Nanobody replacements against a DUF4259 domain-containing protein

A glutamate on an acidic helix lay at the heart of the site on the target, a DUF4259 domain-containing protein from Cytophagales. All structures and outcomes here were computed, and none was tested experimentally.

Target sequence: MASSDKYTLETAPAERWLDEWRGLGNIGFVEGTLDELLSSTHPDARLCQEALAAAEIVAAANGKPSDGLEEEFLKKTDRFDEDDVEELLDKASSAIDIIMEDSELRDRWASRPDAEDWVAALRDLQNRLK

Starting nanobody: QVQLVESGGGSVQAGGSLRLSCAASGSISIFNFLGWYRQAPGKQRELVAAIWGNGLIVYADFVKGRFTISRDNAKNTVYLQMNSLKPEDTAVYYCKARRSGGSGGQPSGAYWGQGTQVTVSS

Predicted starting complex, target first:
């Protein structure tokens, strides 16, 4: 499989989100990002990409990190409460559904020749949230 | 177009208190995110406290219960109550507000204030 990191972690909004989260490491910022997406009608591409980075943190906390996630971020998830992580699994999966079905990011990808790789990356991430 | 203006900064002795205000030129109820950030000389800007549209509040670990973020939608103002101030809290404090698209017809994007200086002397 081609690296899915370029679709979820290596976008400019995701990298900026990770840099901000690097200084915090708390689960609340992850939850807030996901809640923001879930409360948005037709979320913009920036928020979608931030939410995908947040979902990668939830997947890492669920013991299924992307191979490309820096160890620094993975270590920060060690402090997360298991019950809190379990609650975020559903939120993150629902956010990915919205991103794939009804978002500005989905609209941008729908016309691209590599759209299938993007969908595959998001579905892989969603599988790691199970 | 919303403008944010911070106030309430100044100089205080360690252990003192300050209350920062961020007055918006329009309704703050339209924002999905309201936050306070700070930047000390030579350091990156960092989040201090945030409140999302759904009421979720987050604080940076260094806050350790000393600061409280709040909002008053009637006054279109976000506050940061800062107690037990330490010299390491010295920084320019910035207010940020963000919309993330959706109903209401406004473009997504973030708005920043000009910053207010907080100086804590030992």
């Amino acid at each position: 499989m081609a690296s899915s990191d370029k679709y979820t972690l290596e976008t400019a909004p995701a990298e900026r989100w990770l840099d901000e989260w690097r200084g915090l490491g708390n689960i609340g910022f992850v939850e807030g990002t996901l809640d923001e997406l879930l409360s948005s009608t037709h979320p913009d591409a920036r928020l979608c990409q931030e939410a995908l980075a947040a979902a990668e943190i939830v997947a890492a906390a669920n013991g299924k990190p992307s191979d490309g996630l820096e160890e620094e971020f993975l270590k920060k998830t060690d402090r997360f409460d298991e019950d809190d992580v379990e609650e975020l699994l559903d939120k993150a999966s629902s956010a990915i559904d919205i991103i794939m079905e009804d978002s500005e990011l989905r609209d941008r990808w729908a016309s691209r020749p590599d759209a299938e790789d993007w969908v595959a990356a998001l579905r892989d991430l969603q599988n790691r949230l199970k | 177009q919303v403008q944010l203006v911070e106030s309430g900064g100044g100089s205080v002795q360690a252990g003192g208190s300050l209350r920062l205000s961020c007055a918006a030129s329009g309704s703050i109820s339209i924002f999905n995110f309201l936050g306070w950030y700070r930047q000390a000389p030579g350091k990156q800007r960092e989040l201090v406290a945030a409140i999302w549209g759904n009421g979720l509040i987050v604080y940076a670990d260094f806050v350790k219960g000393r600061f409280t973020i709040s909002r008053d939608n009637a006054k279109n103002t976000v506050y940061l109550q800062m107690n037990s101030l330490k010299p390491e809290d010295t920084a320019v404090y910035y207010c940020k507000a963000r919309r993330s698209g959706g109903s209401g017809g406004q473009p997504s994007g973030a708005y920043w204030g000009q910053g207010t200086q907080v100086t804590v002397s030992s």

Numbering runs sequentially along each chain, without an antibody scheme. That glutamate, target E36, initially met binder N32 in CDR1, W52 in CDR2, and R98 and S100 in CDR3. Each mutant was compared with the baseline, the best design up to that point.

When L56→P/V58→Y/G102→I/S108→K was introduced into the starting design, predicted binding weakened greatly. In CDR2, binder L56 and V58 had rested against target E31 and G28, while in CDR3, G102 and S108 had hydrogen-bonded to target T41 and D44. The mutant could not be placed reliably, leaving the cause unresolved.

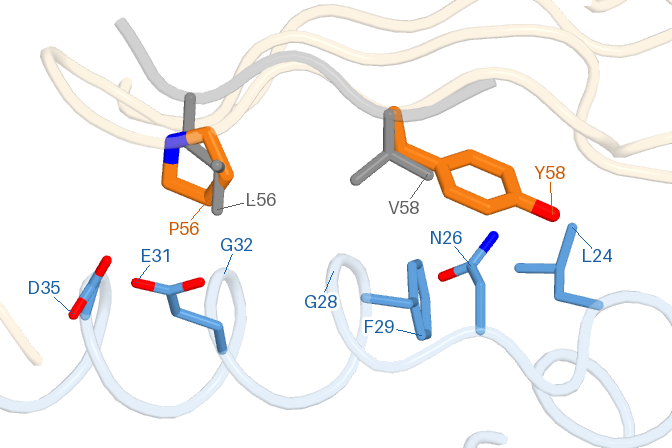
V58→Y/L56→P overlaid on the earlier pose near target G28 and E31, with old side chains gray, new ones orange and target residues blue. These views use one predicted model apiece and draw its polar contacts as dashes; the text follows the consensus of the predictions, so the two can differ.

The F33→K/R98→F/S100→K/S103→G mutant showed sharply reduced predicted binding. Binder R98 had formed a salt bridge with target E36 and S100 a hydrogen bond to it, whereas F33 and S103 were peripheral. No dependable placement emerged, though phenylalanine could not have supplied the arginine's charge.

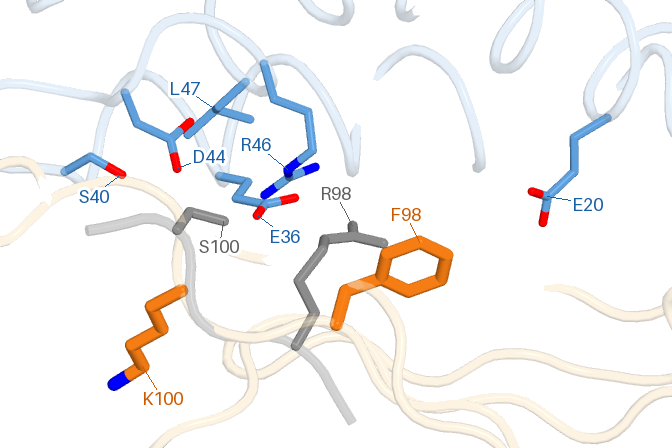
S100→K/R98→F near target E36, R46 and L47.

The predicted effect of R99→N/S103→Y/S108→T was neutral, and the baseline stayed. Binder T108 retained a hydroxyl and the hydrogen bond to target D44. The other two CDR3 positions had little contact before or after, which probably explains their tolerance.

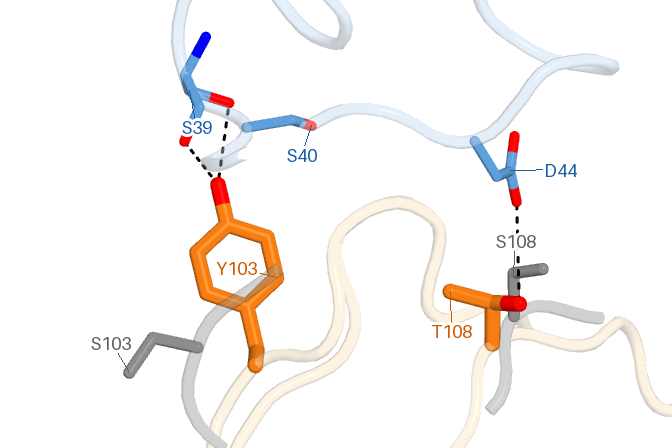
S108→T/S103→Y with target S39, S40 and D44.

The consequence of W52→F/L56→I/A110→E was stronger predicted binding, and this mutant became the baseline. Binder F52 still lay against target F29 and G32 but gave up tryptophan's hydrogen bonds to G32 and E36. Binder I56 reached target G28 as well as E31, while E110 in CDR3 had no stable partner. A backbone bond from binder D61 to target G23 appeared as one from binder Y59 to target N26 vanished. A closer fit over the helix's glycines may have outweighed the lost bonds.

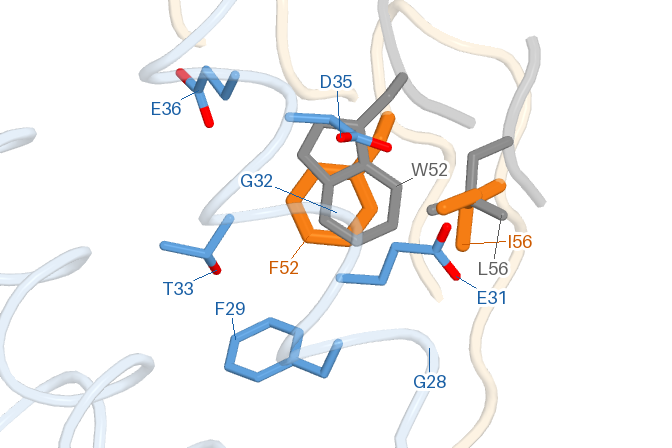
W52→F/L56→I against target G28, F29, E31 and G32.

With I56→V/R98→M/G101→D in place, the binder was predicted to fall far short of the baseline. Uncharged M98 lost the salt bridge to target E36, and binder S100 let go of that glutamate too. The shorter V56 only grazed the helix, and D101 found no partner while adding negative charge near an acidic surface.

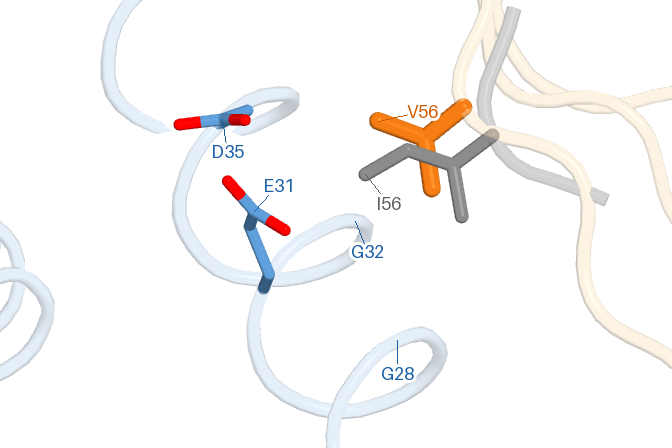
I56→V beside target G28, E31, G32 and D35.

When S100→V/G101→S/S103→P was introduced, predicted binding improved, and all three replacements were carried forward. Binder V100 traded a hydrogen bond to target E36 for broader packing across target E36, S40 and L47. Where glycine had merely brushed the target loop, binder S101 hydrogen-bonded to S40 and the backbone of T41 and H42. Binder P103 stayed marginal, so the gain plausibly came from the other two.

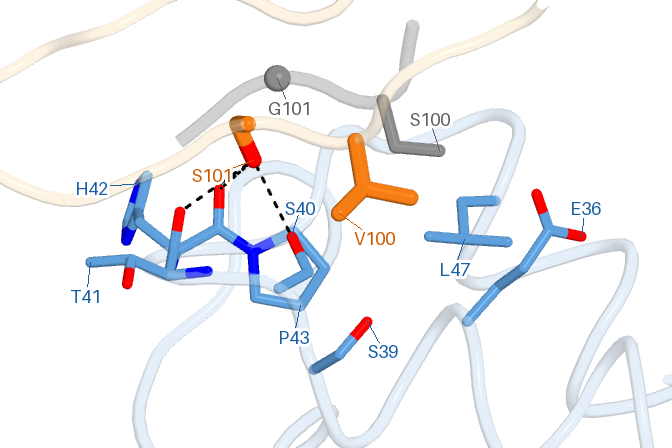
G101→S/S100→V with target E36, S40, T41, H42 and L47.

The N32→S/N54→S/Q106→I/S108→A mutant showed improved predicted binding and became the baseline. Binder S32 hydrogen-bonded to target E36, which the asparagine had by then scarcely touched, and S54 in CDR2 preserved the bond to target D35. Binder A108 exchanged a hydrogen bond with target D44 for packing, while position 106 remained unengaged. Small hydroxyl side chains seemed to suit the acidic helix, although no replacement was tested alone.

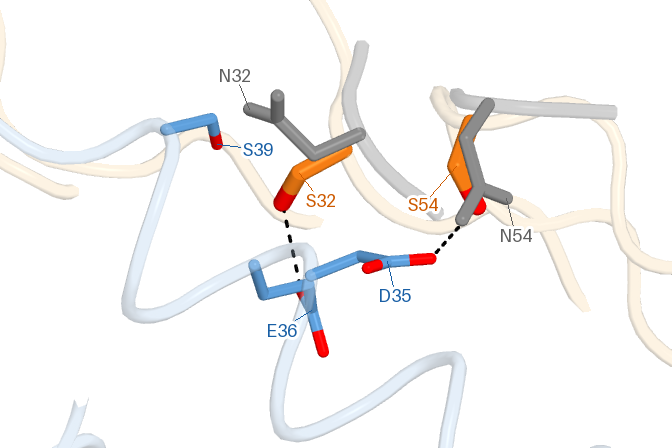
N54→S/N32→S near target D35, E36 and S39.

The computed effect of F52→Y/R98→Q/E110→Y was strongly unfavorable for binding. In the baseline, binder R98 bridged target E36 and E50, and binder E110 had come to pair with target R46. Q98 and Y110 offered hydrogen bonds and packing in place of those salt bridges, and Y52 lost contact with target F29. Either the missing charges or the poorer aromatic packing could have mattered.

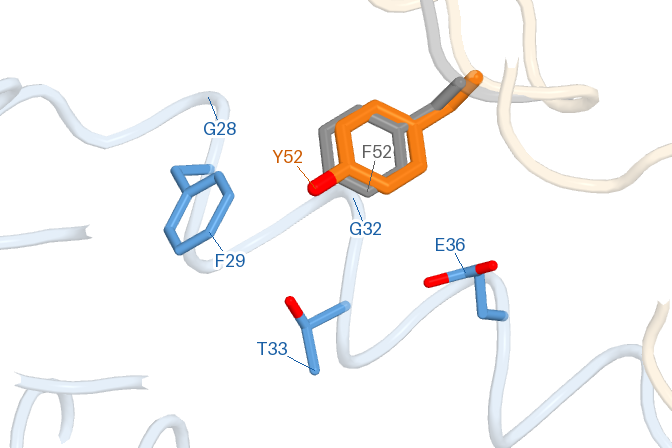
F52→Y beside target F29, G32 and E36.

The consequence of F52→W/S101→P/A108→S was weaker predicted binding. Tryptophan recovered its hydrogen bonds to target G32 and E36, but proline, lacking a hydroxyl, kept only backbone bonds to target S40 and T41. Binder S108 hardly reached target D44, and binder R98 lost its bridge to target E50.

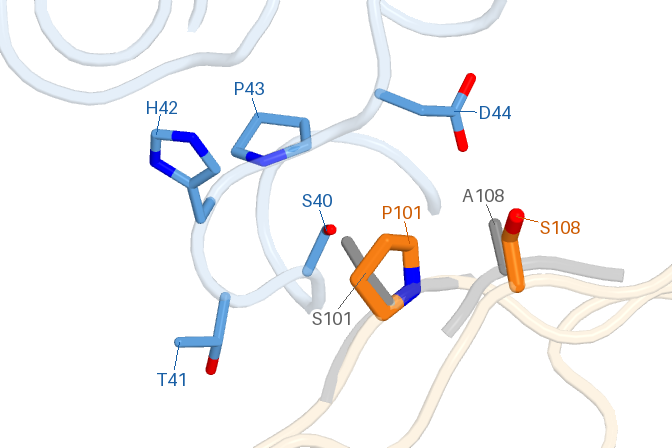
S101→P/A108→S along the target loop from S40 to D44.

With R98→H/G102→Y/P103→Y in place, the binder was expected to underperform the baseline. Histidine, shorter than arginine and mostly neutral, hydrogen-bonded to target E36 but reproduced neither salt bridge. Neither tyrosine settled on the target, and binder S101 lost its bonds to target S40.

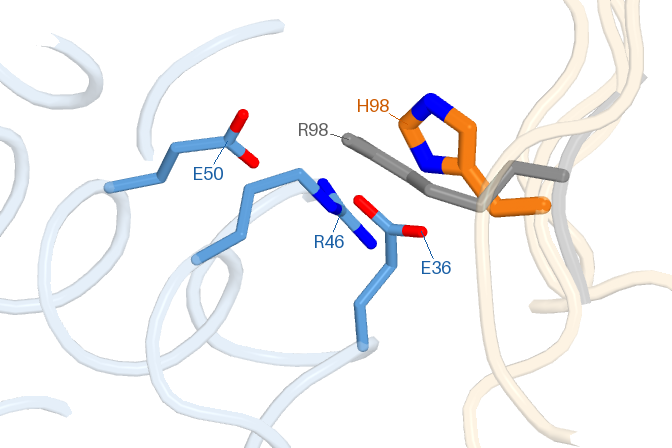
R98→H with target E36, R46 and E50.

When S32→K/I56→K/E110→D was introduced, predicted binding dropped steeply. Binder K56 gained a salt bridge with target E31, and D110 kept the one with target R46. However, binder K32 lost serine's bond to target E36, binder S54 left target D35, and the S101 hydroxyl released target S40. The long lysines may have disturbed a close fit that the extra charge pair could not make up for.

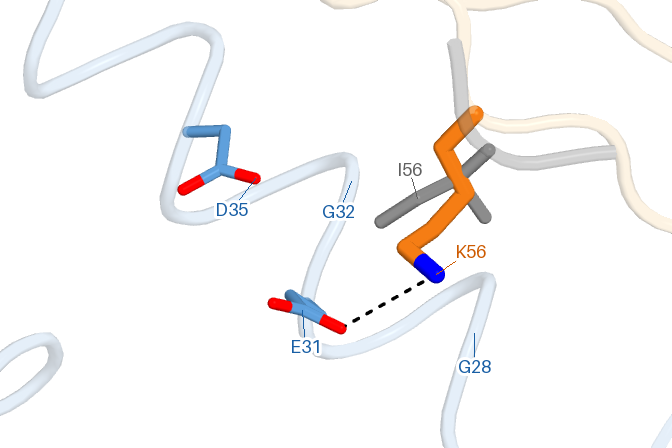
I56→K near target G28, E31 and D35.

The F33→E/I56→V/Y59→W mutant showed reduced predicted binding. In CDR1, binder E33 put a negative charge near target E36, a likely source of repulsion. V56 kept isoleucine's partners and W59 remained peripheral, but binder L47 and V58 lost their packing against target F29 and N26, respectively.

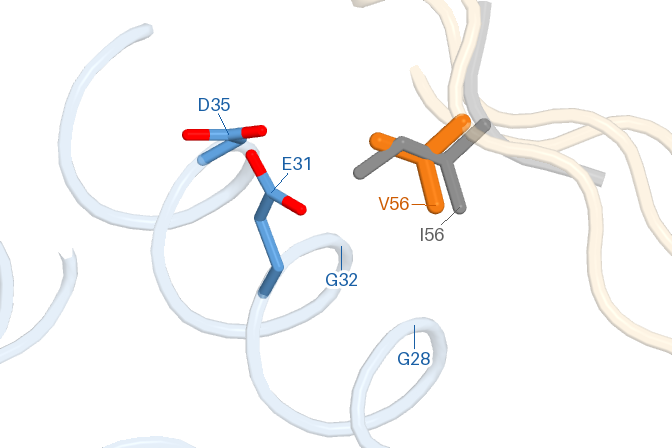
I56→V against target G28 and E31.

For R98→K/S101→P/G109→A, the predicted effect on binding was neutral, and the baseline was retained. Binder K98 maintained both salt bridges to target E36 and E50, suggesting that positive charge was the main requirement there. Binder P101 lost most of serine's hydrogen bonds but settled against target P43 and D44. A109 stayed unengaged, and binder Y59 regained its backbone bond to target N26.

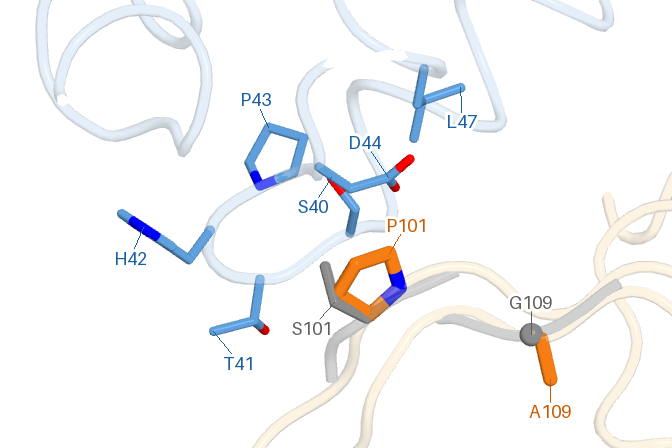
S101→P/G109→A with target T41, P43 and D44.

The consequence of F33→Y/F52→W/S101→P was weakened binding in the model. Binder Y33 remained marginal, P101 again traded hydrogen bonds for packing, and W52 bonded to target G32 and E36. As in the previous return to tryptophan, binder R98 lost target E50. Since proline had been tolerated in another combination, the larger ring was the likelier, though unproven, cause.

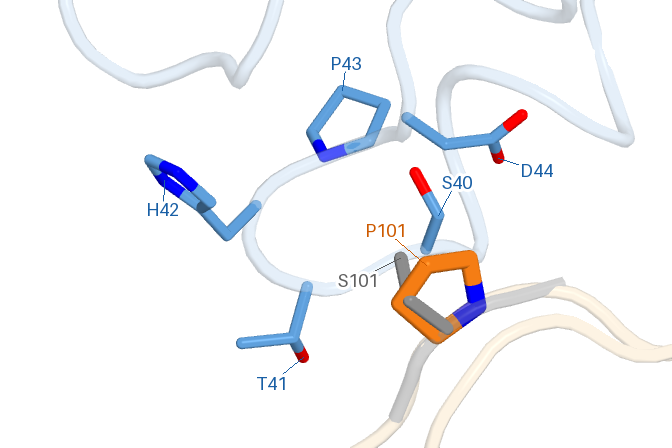
S101→P beside target S40 through D44.

With F52→L/K96→T/G102→P in place, the binder was predicted to trail the baseline by a wide margin. Binder L52 held target F29 and G32 but no longer reached E36, and both CDR3 replacements lost only faint contacts. Elsewhere, binder S54 left target D35, while binder R98 and E110 found new partners in target E20 and R16, suggesting that the whole nanobody had shifted.

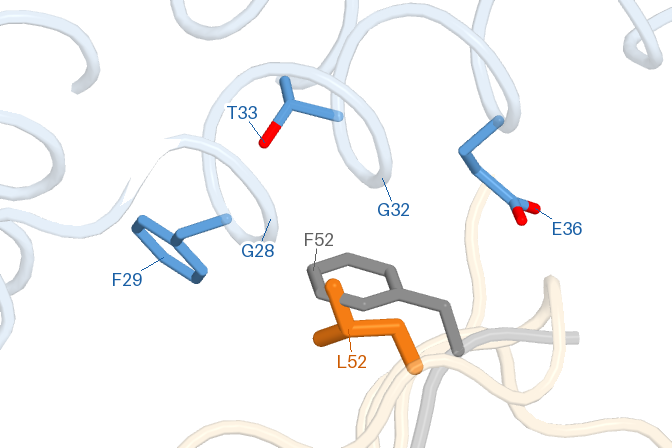
F52→L near target F29, G32 and E36.

When V100→I/S101→T/P103→T was introduced, predicted binding weakened. Binder I100 kept valine's partners, but T101 lost all of serine's bonds to the target loop despite having a hydroxyl. T103 had no lasting contact, and binder A108 came away from target D44. Extra bulk at positions 100 or 101 may have kept CDR3 from seating.

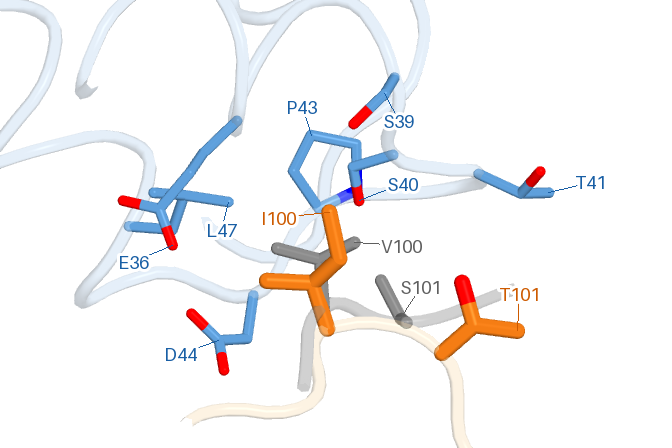
V100→I/S101→T with target E36, S40, T41 and L47.

The best design overall carried N32→S/W52→F/N54→S/L56→I/S100→V/G101→S/S103→P/Q106→I/S108→A/A110→E. It was predicted to bind far better than the start, with a confidently modelled interface.

Final sequence: QVQLVESGGGSVQAGGSLRLSCAASGSISIFSFLGWYRQAPGKQRELVAAIFGSGIIVYADFVKGRFTISRDNAKNTVYLQMNSLKPEDTAVYYCKARRVSGPGGIPAGEYWGQGTQVTVSS

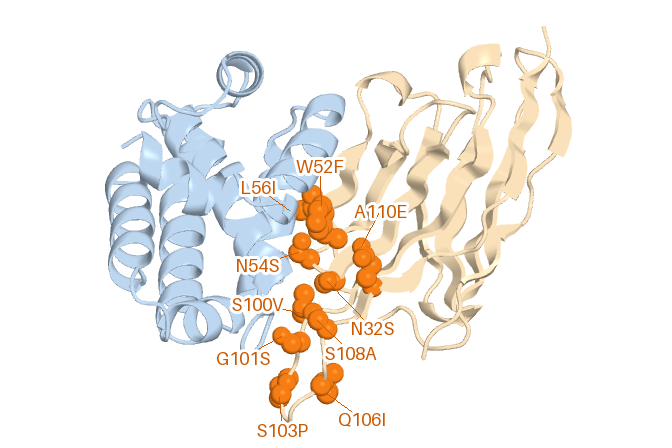
The final complex, with the target pale blue, the binder pale orange and side chains that differ from the start as orange spheres.

The predictions favored a binder that fitted closely over the target's helix and paired with its charges. That meant phenylalanine at binder 52 over target F29 and G32, isoleucine at 56 and valine at 58 around target G28, and serines at 32 and 54 for target E36 and D35. In CDR3, they favored arginine or lysine at 98 for target E36 and E50, valine at 100 against target L47, serine at 101 along the target's S40 to H42 stretch, and glutamate at 110 facing target R46. The binder's framework residues Y37, L47 and D61 also held the interface but were never varied.

The predictions argued against losing the positive charge at binder 98, replacing F52, or placing an acid at 33, lysines at 32 and 56, or threonine at 101. Every mutant combined several replacements, so each of these preferences remained an inference.